Scientist: The target is a DDE superfamily endonuclease from Thermaceae, possibly just one domain of it: MEKGGLKALIADELNRLGKTMGDALAQIGFSDEMRLGLLGQVRRVLAPRGVKVVQRVQREYQYAYLLLAVIPAIGQLRWRWIPRMKQDHLKPVLEQWALAINVWDGAGVHRGRSLCELSGSRIIQPAYSPELNPAERVFEEVRRAIEGKVYPSLEHKRLAAEQFLTQLAADPTRVKQLCFWPWIQEALCVTSS

The starting binder is a nanobody, numbered sequentially along its chain: QVQLVESGGRLVQTGGSLRLSCAASGDTSSIRAMGWFRQAPGKEREFVAAIYVSVDYTYYADSVAGRFTISRDNAKNTVALQMNSLKPEDTAIYYCAASDESFNPNLIDYWGQGTQVTVSS

The two are predicted to dock like this:
Amino acid sequence: MEKGGLKALIADELNRLGKTMGDALAQIGFSDEMRLGLLGQVRRVLAPRGVKVVQRVQREYQYAYLLLAVIPAIGQLRWRWIPRMKQDHLKPVLEQWALAINVWDGAGVHRGRSLCELSGSRIIQPAYSPELNPAERVFEEVRRAIEGKVYPSLEHKRLAAEQFLTQLAADPTRVKQLCFWPWIQEALCVTSS
Amino acid sequence: QVQLVESGGRLVQTGGSLRLSCAASGDTSSIRAMGWFRQAPGKEREFVAAIYVSVDYTYYADSVAGRFTISRDNAKNTVALQMNSLKPEDTAIYYCAASDESFNPNLIDYWGQGTQVTVSS
Repeated sequence: MEKGGLKALIADELNRLGKTMGDALAQIGFSDEMRLGLLGQVRRVLAPRGVKVVQRVQREYQYAYLLLAVIPAIGQLRWRWIPRMKQDHLKPVLEQWALAINVWDGAGVHRGRSLCELSGSRIIQPAYSPELNPAERVFEEVRRAIEGKVYPSLEHKRLAAEQFLTQLAADPTRVKQLCFWPWIQEALCVTSS
Repeated sequence: QVQLVESGGRLVQTGGSLRLSCAASGDTSSIRAMGWFRQAPGKEREFVAAIYVSVDYTYYADSVAGRFTISRDNAKNTVALQMNSLKPEDTAIYYCAASDESFNPNLIDYWGQGTQVTVSS
């Protein structure tokens, strides 16, 4: 059970930022990425004679990557779609988000030197612990909203996910219900002890 | 710089119809989505409808689905919201919004000044 270790890391970092970090709690997020693709729908290529073939020219357009952060204390979602899981696509988004603390997994793309230039702290969650990251909980809801449907293109599927996220983000109370878990509340309420 | 100008808000009776319009001007080349949010007194701003340029994709908040229709005029970067079967709970300031990426309410790039819609019972 790695929850206690992660809780302690978050609490230690909050202490380093000082006790006047009430507004900083609005900038403490849990981030993750989800890949989106057209399973079983992209394999067909229409090639009638004399008709332009509708086909993806670049392999990276077969997938869309959703980079998402949850700020549980205020029920806020932030997200961006990126074309590839590369640091040059992640860095501008992380700069825009400007999270004081970002908790995420230890994937190689999260450990690059270019990310060391970013302000704020990044905390690596324990290996193989998706259940500790509320971004995964949001991804479960996204998948539920878009599963079992046939989409004409990857863009349509992406926009269906975008639609769900837009509606969820408009309901901070529901985001808190999904993501503001008791152990996170404990970690963020350091001064209550 | 993008400027959004809404028009068409007014007083209407329950069951009535109203058409809002939003014109985008300035450097609009990067806009991928336009749409509407609304804010009733004492409440948070809430999503109403969105339209995406790339594939003519539209979607709506559950509370307005089937009653409201969003559309766009590509030549002028203008969007419209046709509002039918209006109810008192539709009373709000309606804001046009535009984005170069997604319709994430926390990252909306451009907002209009708003137009008041009032639905009398």

How does it sit?

Colleague: Every structure and binding outcome here is a prediction, with no measured affinity behind it. The binder spans a helix and a neighboring strand region. Its CDR2, including Y52, Y57 and Y59, lies along the target's helix from E155 to T166. Its CDR3 touches that helix too and reaches the strand residues Q76 to W81, where binder E101 forms a salt bridge with target R80.

Scientist: Might the Y57→L + N104→M variant be expected to bind more poorly?

Colleague: Yes, far poorer binding is expected. Binder Y57 packs against target L159 and hydrogen-bonds to Q163, while N104 in CDR3 rests on target W79. With both replaced by nonpolar side chains, no reliable pose emerges, and this step cannot separate their effects.

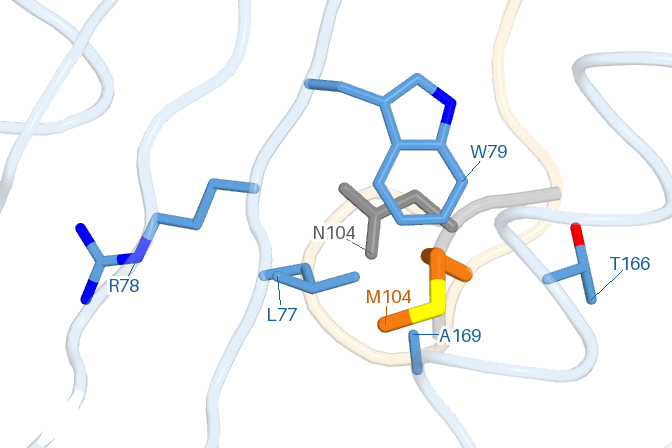
N104→M near target L77, R78 and W79, with the old side chain gray, the new one orange and target residues blue. Throughout, dashed lines are the polar contacts of just the one model drawn; some don't hold up in repeat predictions, and the text doesn't count them.

Scientist: Would L107→E be considered an affinity-maturing change?

Colleague: Yes, predicted affinity improves. The CDR3 leucine only grazes the target, whereas glutamate packs against target R78 and forms a salt bridge with R80. An acid beside two arginines plausibly outweighs the hydrogen bonds that binder E101 and N106 lose to the target's backbone. This variant becomes the incumbent, the design to beat.

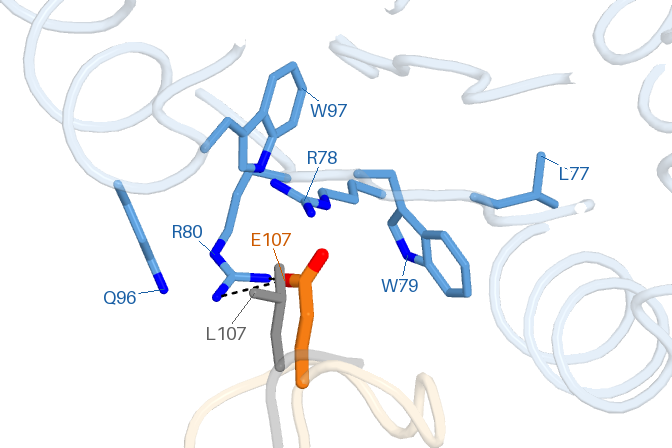
L107→E near target R78, W79, R80 and W97.

Scientist: Does S102→A give the target a stronger partner than the incumbent?

Colleague: No, a much weaker one is predicted. This CDR3 serine hydrogen-bonds to target W79 and E162, linking strand and helix. Alanine only rests against W79, and binder F103 shifts its backbone bond from target E162 to T166. Alanine probably offers too little to replace that link.

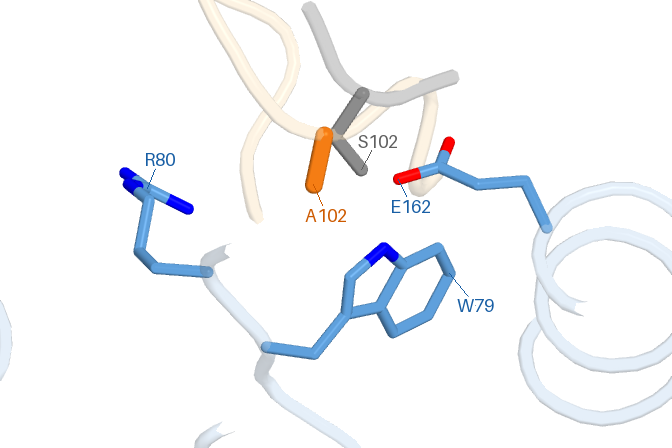
S102→A near target W79, R80 and E162.

Scientist: Does V53→F do anything to binding at all?

Colleague: Yes, it strengthens predicted binding. Neither side chain at this CDR2 position touches the target consistently, and binder F47 even loses its packing on target T166, so the contacts don't explain the gain. F53 joins E107 in the incumbent.

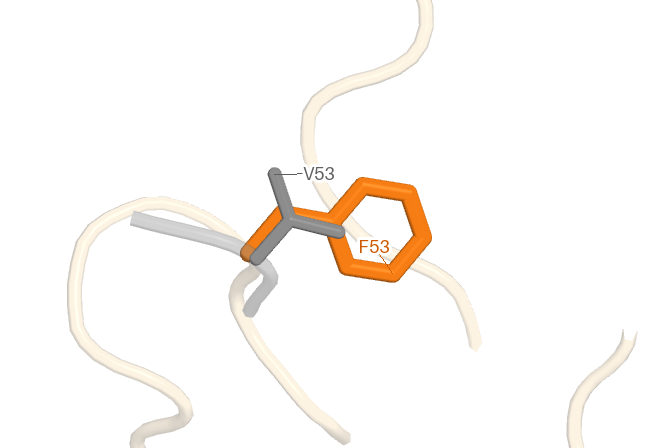
V53→F, with no target residue close enough to be drawn.

Scientist: Should we expect Y59→H to bind more poorly?

Colleague: Yes, poorer binding is expected. This CDR2 tyrosine lies against target Q163 and T166 and hydrogen-bonds to T166. Histidine keeps the packing but loses the bond, while binder E107 gains one to target W97. The smaller, polar ring may suit this helix face less well.

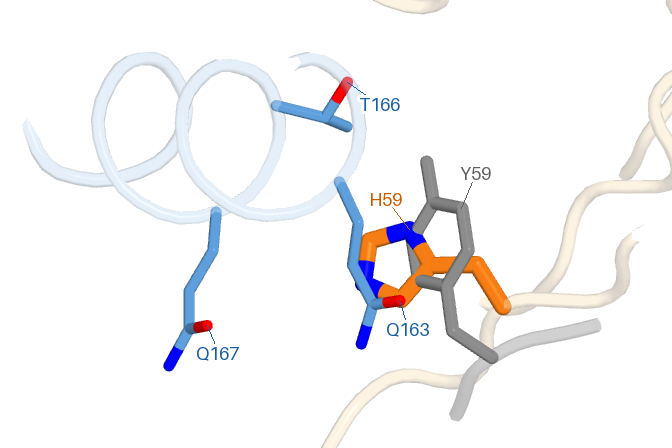
Y59→H near target Q163, T166 and Q167.

Scientist: Would Y59→A count as affinity maturation?

Colleague: No, predicted affinity stays about flat. Alanine touches only target Q163, but binder F47 now packs on T166 and Q167, and F103 on T166. These neighbors may compensate when the ring is gone, so the tyrosine's hydrogen bond seems dispensable here. The incumbent keeps Y59.

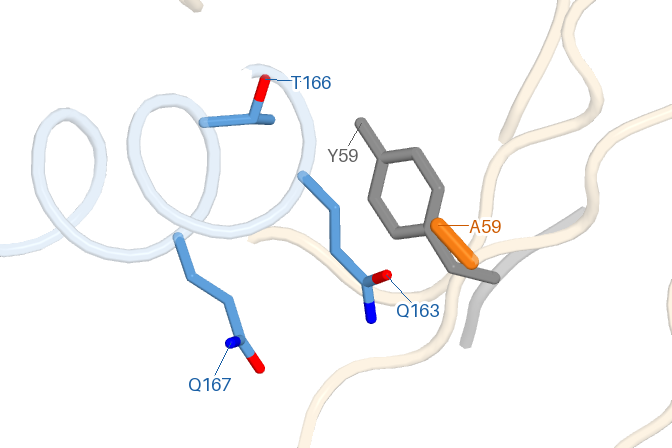
Y59→A near target Q163, T166 and Q167.

Scientist: Could you check whether Y52→S + S102→V makes a stronger partner?

Colleague: It does, according to the prediction. In CDR2, serine keeps contact with target L159 but gives up the tyrosine's packing and hydrogen bond at E162. In CDR3, the incumbent's S102 by now only packs on target W79, while branched valine reaches W79, R80 and E162. Binder F47 also gains packing on target T166 and Q167, and F103 a backbone bond to T166. Valine may fill the space between strand and helix better, but neither substitution can take the credit alone. Both enter the incumbent.

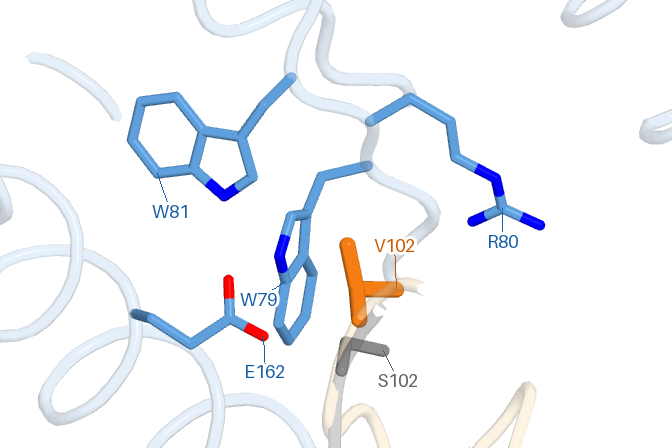
S102→V near target W79, R80, W81 and E162.

Scientist: Does Y59→R have any effect on binding?

Colleague: Yes, it greatly weakens predicted binding. Tyrosine's contacts with target Q163 and T166 give way to a complex with no dependable pose. A long, charged side chain may be hard to accommodate against these uncharged residues.

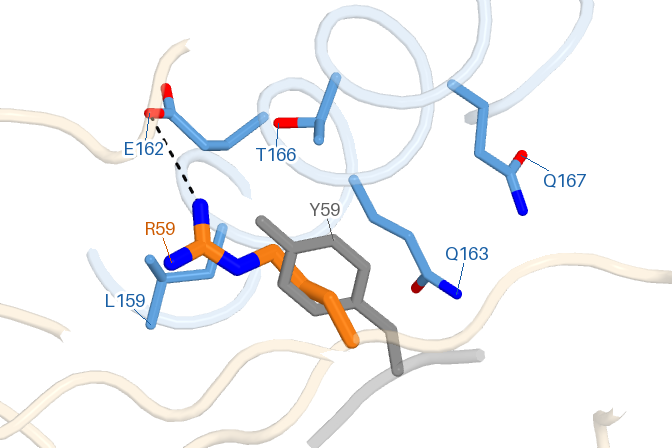
Y59→R near target E162, Q163, T166 and Q167.

Scientist: Might S54→G be expected to bind more poorly?

Colleague: No, binding should be similar. The CDR2 serine packs against target E155 and hydrogen-bonds to it, while glycine hardly reaches it. In CDR3, P105 and N106 gain helix contacts as E107 loses its bond to the backbone of target W79. The serine's contribution appears modest or easily offset. The incumbent stays.

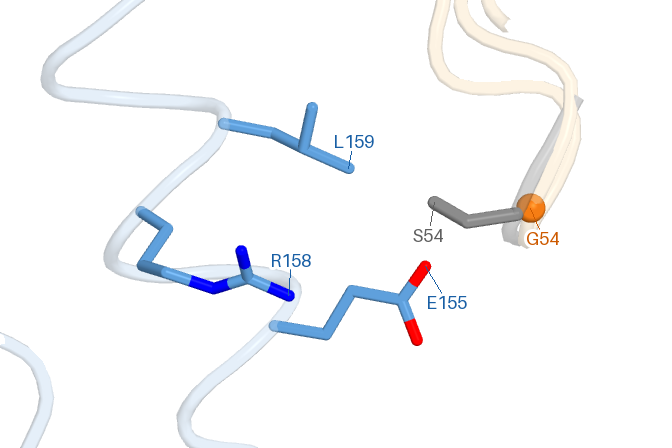
S54→G near target E155, R158 and L159.

Scientist: Is N104→S an affinity-maturing substitution?

Colleague: No, predicted affinity erodes sharply. In the incumbent, asparagine hydrogen-bonds to the backbone of target L77 and packs on W79. Serine keeps only the packing. The pose shifts, with binder Y59 losing its bond to target T166 and E107 its bond to the W79 backbone. The amide probably anchors CDR3 to the strand in a way the shorter serine cannot.

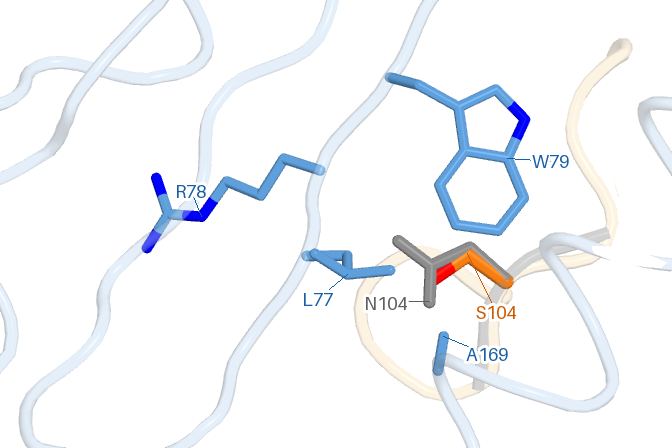
N104→S near target L77, R78 and W79.

Scientist: Does F103→P + E107→L give the target a stronger partner?

Colleague: No, a far weaker one is predicted. Binder F103 makes backbone hydrogen bonds to target E162 and T166. E107 packs on target R78, pairs with R80, and hydrogen-bonds to W97 and the W79 backbone. After the swap, no convincing pose is found. Proline lacks a backbone NH and constrains the loop, and leucine has no charge, so either could contribute.

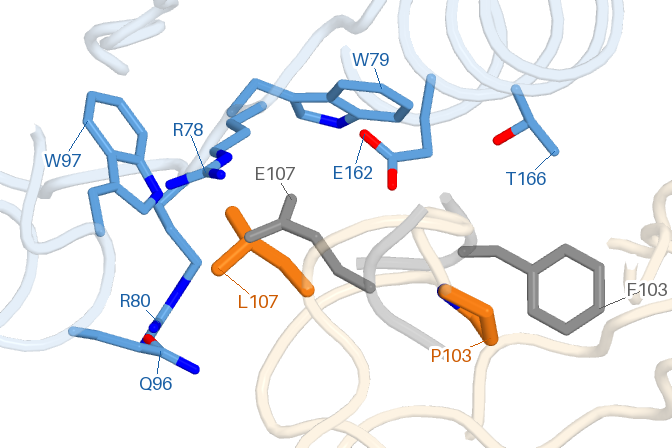
E107→L and F103→P near target W79, R80, W97, E162 and T166.

Scientist: Does V102→S + E107→F do anything to binding?

Colleague: Yes, it weakens predicted binding. Serine packs on target W79 and hydrogen-bonds to it, but lacks valine's reach to R80 and E162. Phenylalanine still lies against target R78, without glutamate's salt bridge or hydrogen bonds. Lost charge pairing fits the L107→E result, though both substitutions may share the cost.

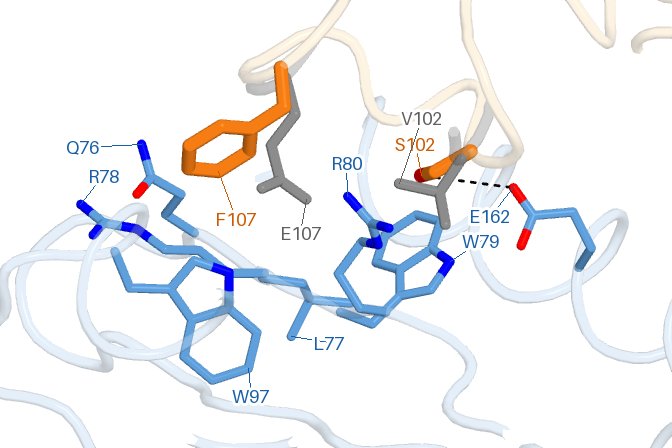
E107→F and V102→S near target R78, W79, R80, W97 and E162.

Scientist: Would you expect poorer binding from Y57→L + F103→M?

Colleague: Yes, much poorer binding is expected. Leucine packs on target H156 and L159 but cannot make the tyrosine's hydrogen bond to Q163. Methionine retains the backbone bond to target E162 and loses the one to T166, as binder Y59 also loses its T166 bond. The hold on the helix seems to loosen, but the effect can't be assigned to one substitution.

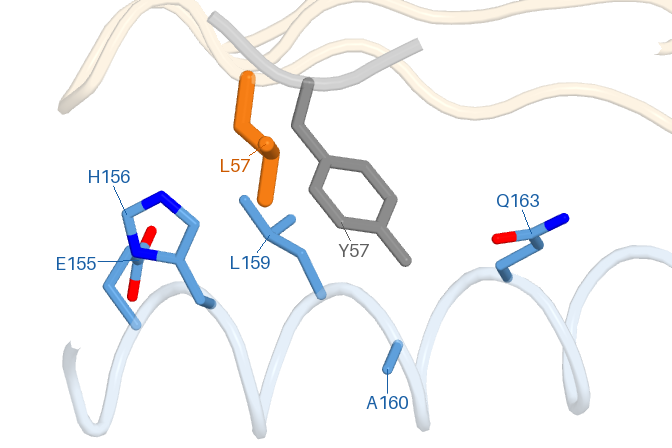
Y57→L near target H156, L159 and Q163.

Scientist: Would Y59→Q mature the affinity?

Colleague: No, predicted affinity drops steeply. Glutamine touches target Q163 but loses T166 entirely. The pose moves, costing binder F47 its packing on target Q167 and E107 its bond to the W79 backbone. Since alanine is tolerated in an earlier incumbent, an ill-fitting polar side chain may be more disruptive here than a vacancy.

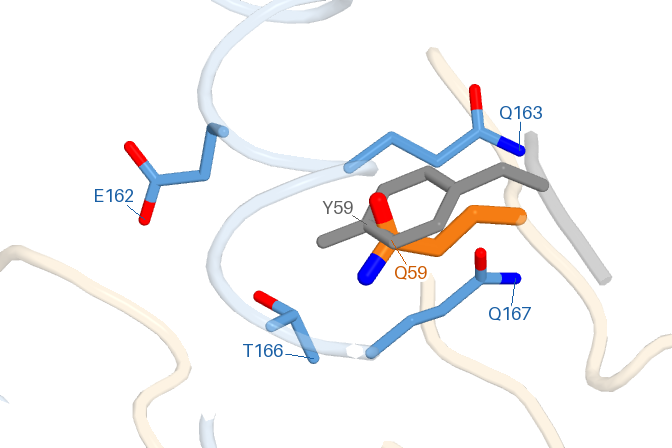
Y59→Q near target Q163, T166 and Q167.

Scientist: Is Y57→I a stronger partner for the target than the incumbent?

Colleague: No, it is predicted to be much weaker. Isoleucine packs on target H156 and L159 but loses the Q163 hydrogen bond. Nearby, binder S54 and V55 lose packing on target E155 and H156, and Y59 loses its bond to T166. This single substitution suggests that hydrophobic contact is not enough: tyrosine's ring and hydroxyl probably help seat CDR2, which also fits both leucine variants.

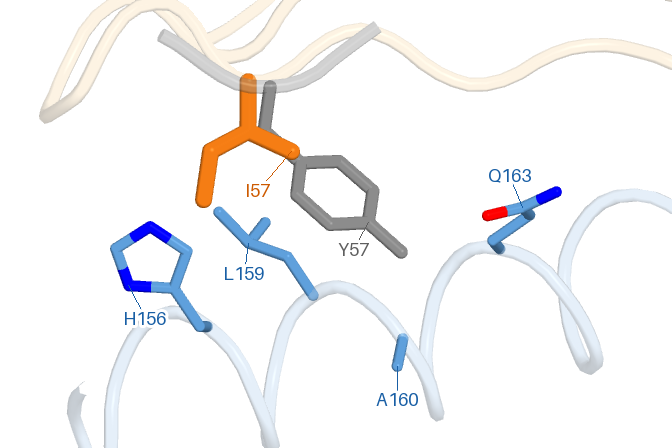
Y57→I near target H156, L159 and Q163.

Scientist: Which design comes out best overall?

Colleague: The one carrying Y52→S + V53→F + S102→V + L107→E. Its modelled interface is confident, and it is predicted to bind far better than the start. Its sequence is: QVQLVESGGRLVQTGGSLRLSCAASGDTSSIRAMGWFRQAPGKEREFVAAISFSVDYTYYADSVAGRFTISRDNAKNTVALQMNSLKPEDTAIYYCAASDEVFNPNEIDYWGQGTQVTVSS

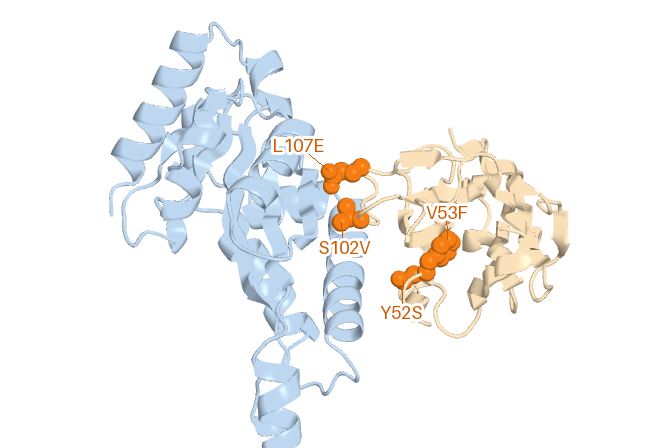
The final complex, with the target pale blue, the binder pale orange and the side chains that differ from the start as orange spheres.

Scientist: What does this target want from a binder?

Colleague: The predictions favor a binder that holds both strand and helix. On the strand side, they favor glutamate at binder 107 beside target R78 and R80, and asparagine at 104 to reach the L77 backbone. Between the two surfaces, they favor valine at 102, at least together with serine at 52, and keeping F103, whose backbone bonds to target E162 and T166.

Along the helix, they favor tyrosine at binder 57, against target L159 and Q163. Tyrosine also suits 59, where alanine is tolerated. Binder 54 accepts serine or glycine, and phenylalanine at 53 helps without a steady contact.

They argue against aliphatic replacements at 57, histidine, glutamine or arginine at 59, alanine at 102, serine at 104, and giving up the acid at 107.